# Nanobody variants against an Acinetobacter HicA toxin

Our target is a type II toxin-antitoxin system HicA family toxin from Acinetobacter.

Target sequence: MYYSKDKDINAYVKRLLKHKSFRIISGKKHDQLCIFEQRKLAIPSTPSKQRSYIEFKNTVKRILRELGVSNYEAIL

Starting nanobody, numbered sequentially along the chain: QVQLQESGGGLVQAGGSLRLSCAASGRISDFFQVGWYRQAPGKEREFVATITSNGFTAYADSVKGRFTISRDNAKNTVYLQMNSLKPEDTAVYYCAAIKFIYRGGSGHVTGSEFYWGQGTQVTVSS

The two are predicted to dock like this:
Amino acid sequence: MYYSKDKDINAYVKRLLKHKSFRIISGKKHDQLCIFEQRKLAIPSTPSKQRSYIEFKNTVKRILRELGVSNYEAIL
Amino acid sequence: QVQLQESGGGLVQAGGSLRLSCAASGRISDFFQVGWYRQAPGKEREFVATITSNGFTAYADSVKGRFTISRDNAKNTVYLQMNSLKPEDTAVYYCAAIKFIYRGGSGHVTGSEFYWGQGTQVTVSS
């Protein structure tokens, strides 16, 4: 299953999905990552920059921190 | 099939504490999250806290630092410890169990399904 042309983003999303706190919401332009059933984050499907993976990962980290997720580093 | 029963609600003065319990009469191990939601009169039901089957917790901003969710697998029960209660916390509190929906036996998750308890009233007086 592919969510992004960026292989690092795609691999990271697949790793997150091993945790039952994440699922995919299918969209027309972008799939969304649903986080703890509380937040949605668009998955960059055709990112143009090398930093897109780092920015995406940092956004996931920020969302987990805002939700007060215990031991969220174990998910990352 | 799971049935959820909340208990522990009541009347408490501001600054006080309550502990809510959510007892399940089915296998909650099939559910990836069990959590608490609340609904005040005239408002939409809102997220409070959730705990995953492997122990990760998440909270709404309005309750972080004051409420703690926990689970006791031996008793098949999830708890919400509510401290430093405010009048704004007045609501009916619902327990919810959340199950992933799989299509075609593929193991791919296509959605989620919520199973709700009956609710317990929490009233915080000033």
């Amino acid at each position: 299953m592919y969510y992004s042309k960026d292989k690092d983003i795609n691999a990271y999303v697949k790793r997150l999905l091993k945790h039952k706190s994440f699922r995919i919401i299918s969209g027309k332009k972008h799939d969304q990552l649903c986080i703890f059933e509380q937040r949605k984050l668009a998955i960059p499907s055709t990112p143009s920059k090398q930093r897109s993976y780092i920015e995406f990962k940092n956004t996931v980290k920020r969302i987990l921190r805002e939700l007060g997720v215990s031991n969220y580093e174990a998910i990352l | 099939q799971v049935q959820l029963q909340e208990s522990g609600g009541g009347l408490v003065q501001a600054g006080g504490s309550l502990r809510l319990s959510c007892a399940a009469s089915g296998r909650i191990s099939d559910f990836f999250q069990v959590g608490w939601y609340r609904q005040a009169p005239g408002k939409e039901r809102e997220f409070v806290a959730t705990i995953t089957s492997n122990g990760f917790t998440a909270y709404a901003d309005s309750v972080k630092g004051r409420f703690t969710i926990s689970r006791d697998n031996a008793k098949n029960t999830v708890y919400l410890q509510m401290n430093s209660l405010k009048p704004e916390d007045t609501a009916v509190y619902y327990c919810a169990a959340i199950k992933f929906i799989y299509r075609g036996g593929s193991g791919h998750v296509t959605g989620s399904e919520f199973y709700w308890g009956q609710g317990t009233q929490v009233t915080v007086s000033s």

Every structure and every shift in binding that we discuss is a computed prediction, not a measurement.

## 1. Gln33Ile and Ser112Asn

We begin with Gln33Ile in CDR1 and Ser112Asn in CDR3, which rank worse than the starting nanobody, our first reference. Gln33 only grazes the target, while Ser112 hydrogen-bonds to the target's Glu37. The variant has no reliable pose, and we cannot separate the two changes.

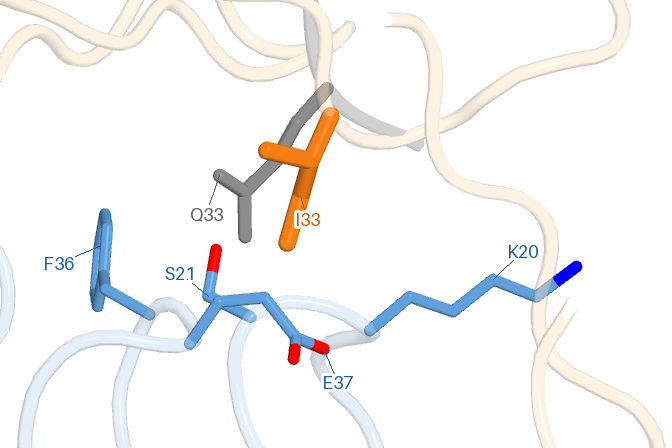
Gln33Ile beside target Lys20, Ser21, Phe36 and Glu37, with the old side chain gray, the new one orange and the target's residues blue. Only one of the repeated predictions is pictured each time, with dashes for its possible hydrogen bonds; the description keeps to bonds found in a majority of the models.

## 2. Val109Tyr and Ser112Tyr

Val109Tyr and Ser112Tyr, both in CDR3, are expected to reduce affinity. In the reference, Val109 rests against target Arg23 and Ser112 bonds to target Glu37. Two large rings may crowd this stretch, although their placement is uncertain.

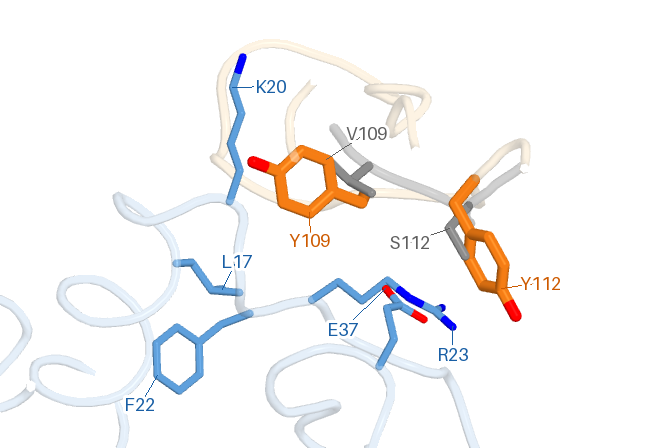
Val109Tyr and Ser112Tyr near target Lys20, Phe22, Arg23 and Glu37.

## 3. Phe100Trp

With Phe100Trp in CDR3, the ranking hardly moves, so the reference stays. Phenylalanine lies against target Lys20 and Arg23. Tryptophan keeps both, reaches target Phe22 and hydrogen-bonds to Glu37, while the binder's Ser112 gains a bond to Arg23. Notice that extra contacts need not improve a design.

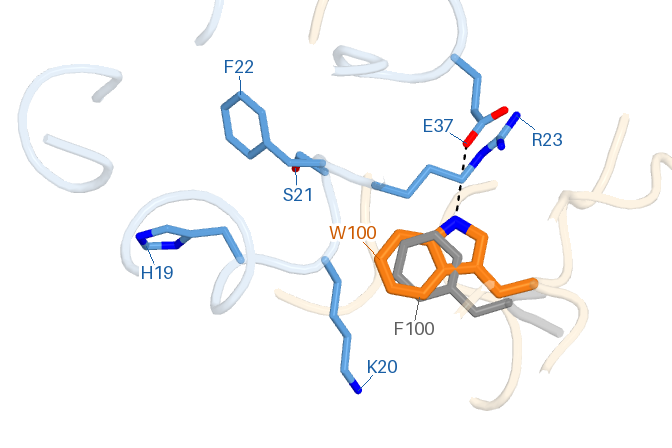
Phe100Trp among target Lys20, Phe22, Arg23 and Glu37.

## 4. Phe56Gln

In CDR2, Phe56Gln ranks worse. The original ring sits against target Phe36, Asn71, Ala74 and Ile75, a mostly hydrophobic patch. We have no dependable model of the variant, but a polar amide probably covers that surface poorly.

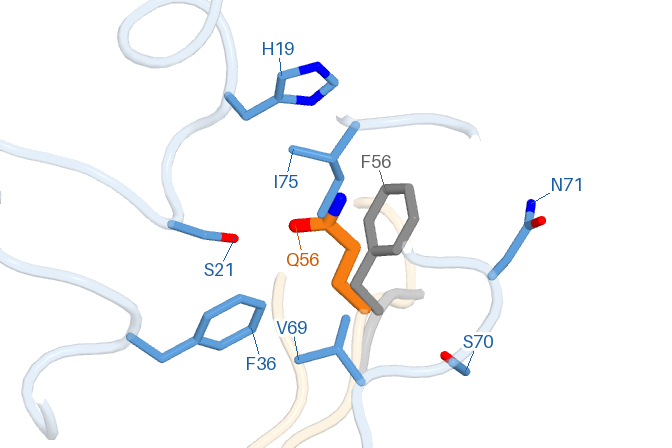
Phe56Gln, overlaid on the reference pose, near target Phe36, Asn71 and Ile75.

## 5. Val109Leu

On its own, Val109Leu is expected to reduce affinity. Valine contacts target Arg23, and where leucine would settle is unclear. Both are hydrophobic, so I suspect that the longer side chain fits this CDR3 position less well.

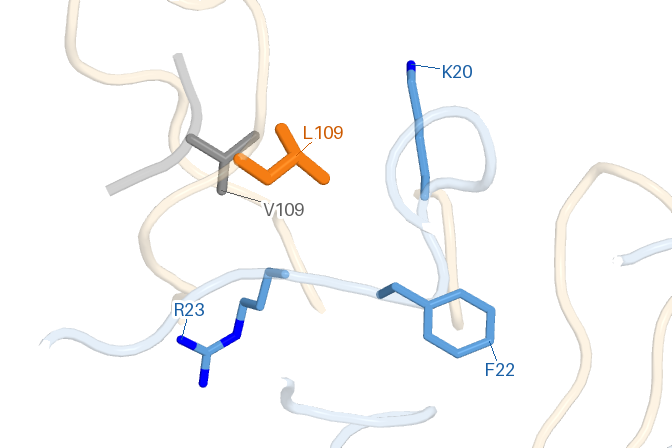
Val109Leu beside target Lys20, Phe22 and Arg23.

## 6. Thr50Ser

Thr50Ser removes a methyl group from CDR2, and the design ranks worse. Threonine only brushes target Phe36, and the variant cannot be placed with confidence, so the contacts leave this result unexplained.

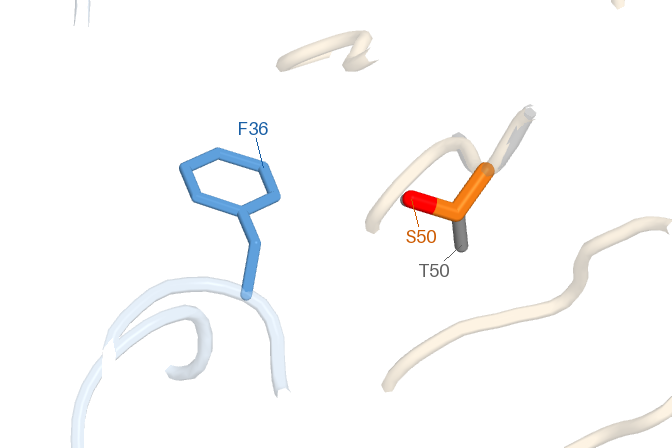
Thr50Ser, overlaid on the reference pose, beside target Phe36.

## 7. Ala58Met

For Ala58Met, also in CDR2, the expectation is reduced affinity. Alanine's methyl group already meets target Phe36. There may be no room for a long methionine, though we lack a trustworthy pose to check this.

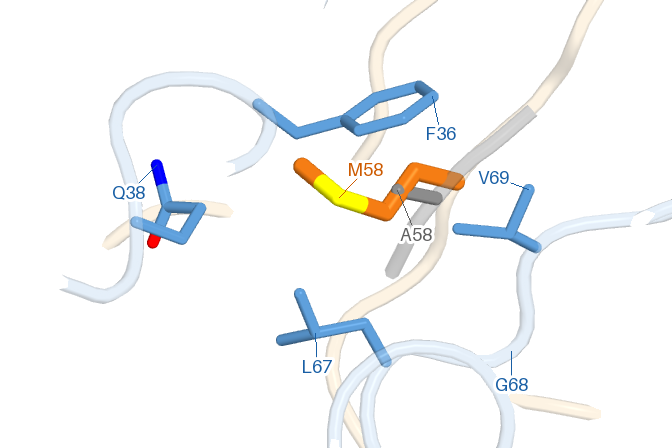
Ala58Met near target Phe36, Gln38, Leu67 and Val69.

## 8. Ile98His

Back in CDR3, Ile98His ranks worse than the reference, still our starting sequence. Isoleucine leans against target Glu37. Histidine's contacts are unresolved, but its flat, polar ring may be a poor substitute for a branched hydrocarbon.

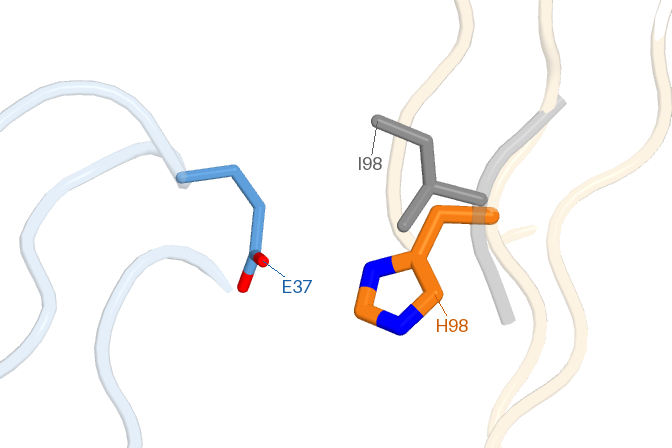
Ile98His, overlaid on the reference pose, beside target Glu37.

## 9. Phe32Asp

Phe32Asp in CDR1 ranks far better and becomes the reference. Phenylalanine lies against two charged target residues, Lys20 and Glu37. Aspartate leaves Glu37 and forms a salt bridge with Lys20, and this charge pairing plausibly drives the gain.

Its neighbors adjust too. The binder's Gln33 now hydrogen-bonds to the backbone of target Lys20, Thr52 contacts that same lysine, and Thr50 meets target Phe36, while Phe56 loses contact with target Asn71.

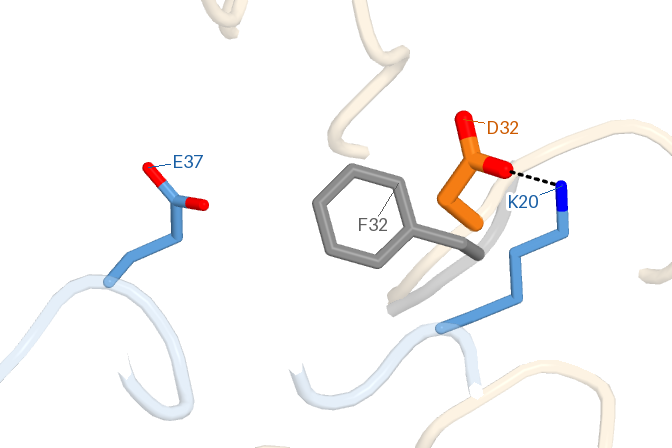
Phe32Asp with target Lys20 and Glu37.

## 10. Val109Pro

Val109Pro is expected to enhance affinity, and we carry it forward. Like valine in the current reference, proline touches target Arg23 and shares a backbone hydrogen bond with target Ile24. Elsewhere, the binder's Phe56 loses contact with target Phe36. The contacts do not explain the gain, but compact, rigid proline may hold the loop in a suitable shape without the bulk of leucine or tyrosine.

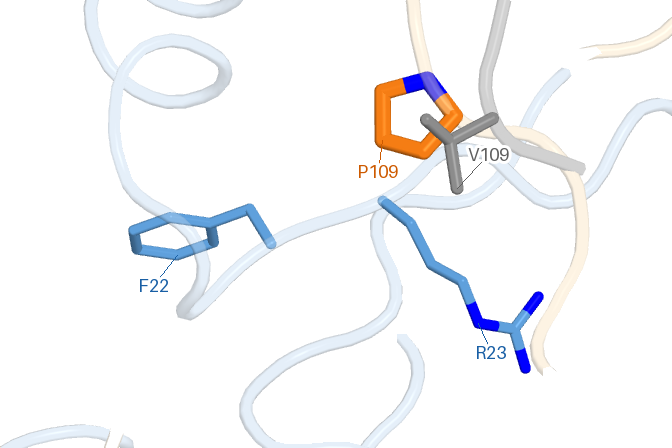
Val109Pro beside target Phe22 and Arg23.

## 11. Ile98Phe

With Ile98Phe, the design ranks far worse. Either side chain contacts target Glu37, but the binder's Phe100 loses target Phe22, and its Tyr102 loses a hydrogen bond to target Lys20. Taken with the histidine result, this suggests that a ring here disturbs the seating of CDR3.

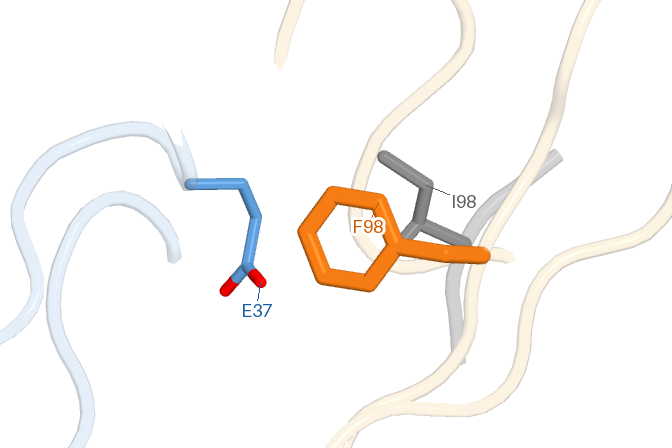
Ile98Phe next to target Glu37.

## 12. Phe100Leu and His108Lys

Two CDR3 changes, Phe100Leu and His108Lys, leave predicted affinity about the same and are not kept. Leucine retains target Lys20 and Arg23 but gives up Phe22. Lysine trades histidine's hydrogen bond to target Tyr3 and contact with Leu17 for a salt bridge to target Asp31. The binder's Thr52 also loses Lys20. These effects may cancel, or each may be small.

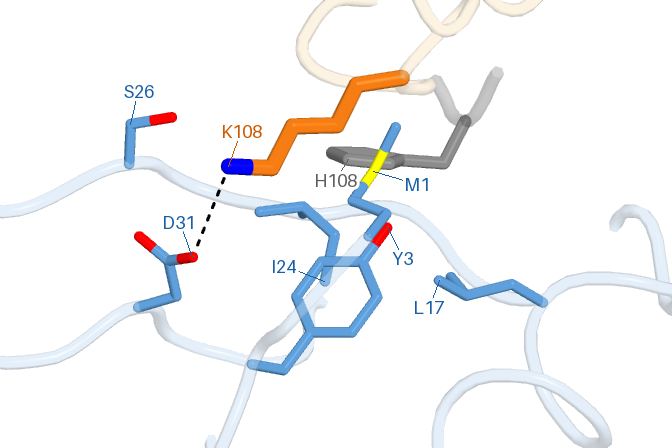
His108Lys among target Met1, Tyr3, Leu17, Ile24 and Asp31.

## 13. Phe114Lys

Phe114Lys ranks about level with the reference, which we retain. Phenylalanine touches target Glu37, whereas lysine finds no lasting partner despite that nearby negative charge. This CDR3 contact seems to contribute little.

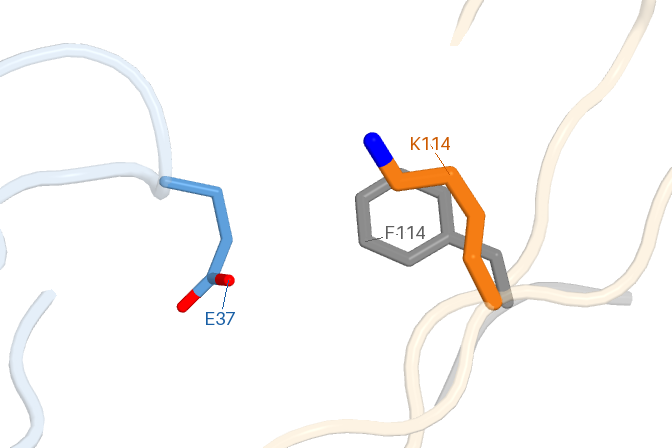
Phe114Lys near target Glu37.

## 14. His108Phe

His108Phe makes no clear difference to the ranking, so histidine stays. It contacts target Met1, Tyr3, Leu17 and Ile24, with a hydrogen bond to Tyr3. Phenylalanine instead rests on target Lys14 and Leu17. The position appears to tolerate quite different arrangements.

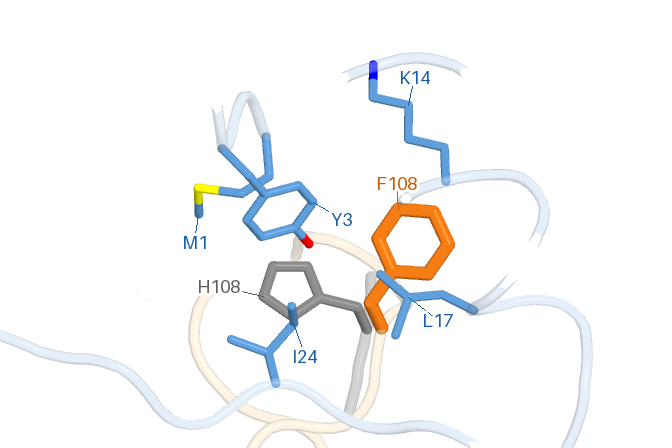
His108Phe with target Met1, Tyr3, Lys14, Leu17 and Ile24.

## 15. Phe100Asp and Tyr102Glu

Together, Phe100Asp and Tyr102Glu in CDR3 are expected to reduce affinity greatly. Aspartate gives up the ring's packing against target Lys20, Phe22 and Arg23 and sits near the like charge of target Glu37. Glutamate loses tyrosine's hydrogen bond to Lys20 and makes no stable contact.

The binder also loses the bond from Gln33 to target Lys20 and the contact from Thr52 to target Ser21. Repulsion and lost packing probably both matter, but we cannot apportion the effect between the changes.

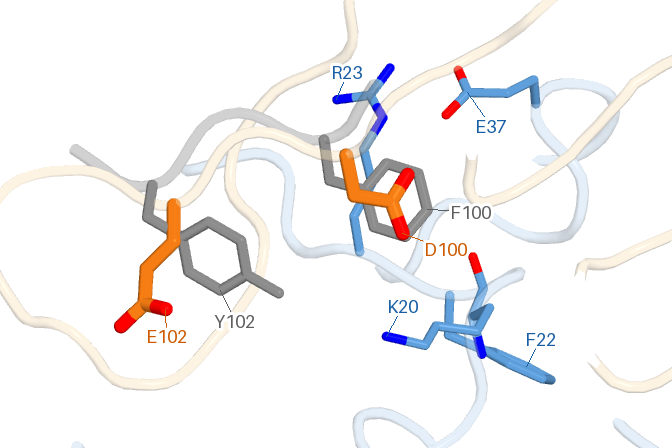
Phe100Asp and Tyr102Glu near target Lys20, Phe22, Arg23 and Glu37.

## 16. Asn54Glu and Tyr59Arg

The CDR2 pair Asn54Glu and Tyr59Arg ranks better, giving us a new reference. Asparagine scarcely reaches target Lys20, while the longer glutamate lies against target His19 and Lys20 and hydrogen-bonds to the lysine's backbone.

Arginine preserves the main-chain bond to target Leu67 and adds a hydrogen bond to the backbone of target Glu66, as the binder's framework Lys64 loses its own. Either change, or both, could supply the gain.

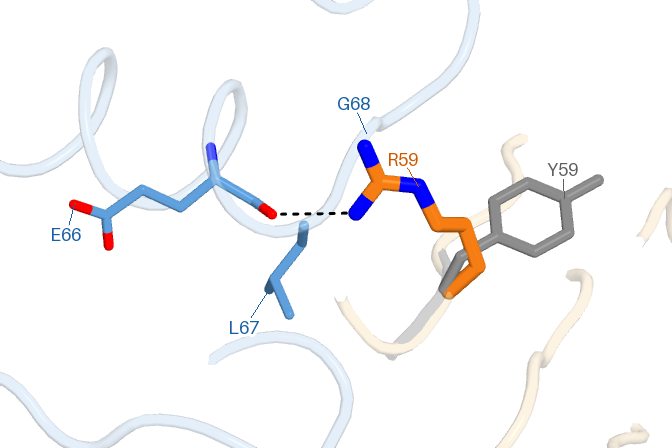
Tyr59Arg beside target Glu66, Leu67 and Gly68.

## 17. Gln33Met and Phe56Leu

Combining Gln33Met in CDR1 with Phe56Leu in CDR2 gives a design that ranks far worse, and we keep neither. Methionine contacts target Phe36 and Glu37 but forfeits glutamine's bond to the Lys20 backbone. Where phenylalanine spans target His19, Asn71, Ala74 and Ile75, leucine reaches only Ile75. The binder's Thr52 and Tyr102 also let go of target Lys20, so losses at either site could be responsible.

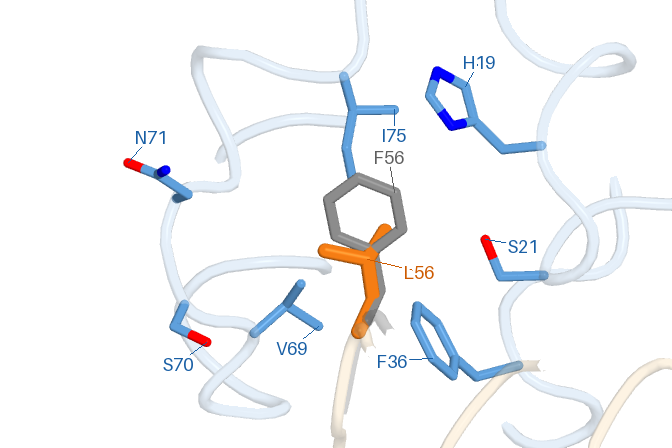
Phe56Leu near target His19, Phe36, Asn71 and Ile75.

## What this target wants from a binder

Our best design carries Phe32Asp, Asn54Glu, Tyr59Arg and Val109Pro. It ranks far better than the start, and its interface is predicted with confidence.

Its sequence is: QVQLQESGGGLVQAGGSLRLSCAASGRISDFDQVGWYRQAPGKEREFVATITSEGFTARADSVKGRFTISRDNAKNTVYLQMNSLKPEDTAVYYCAAIKFIYRGGSGHPTGSEFYWGQGTQVTVSS

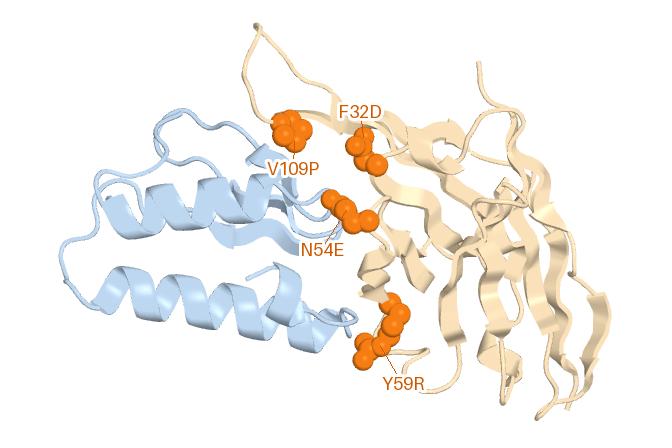
The final complex, with the target pale blue, the binder pale orange and the side chains that differ from the start as orange spheres.

The predictions favor polar partners around target Lys20, above all an aspartate at binder position 32, accompanied by hydrogen bonds from Gln33, Glu54 and Tyr102. In CDR2, they favor phenylalanine at 56 against the patch around target Ile75, with threonine at 50 and a small alanine at 58 against target Phe36. The binder's Thr57 and Arg59 pair with the target's backbone, though the benefit of Arg59 is seen only together with Glu54.

In CDR3, the modelled preference is for isoleucine at 98, a sizeable hydrophobic residue at 100 and proline at 109. Serine at 112 looks worth keeping, although it is replaced only in paired changes. Positions 108 and 114 appear more forgiving.

The rankings argue against rings at 98, longer side chains at 58 and 109, and giving up the aromatic ring at 56. They also caution us to place charge carefully: an acid at 32 meets the target's Lys20, whereas acids at 100 and 102 together shed contacts and bring a like charge close to its Glu37.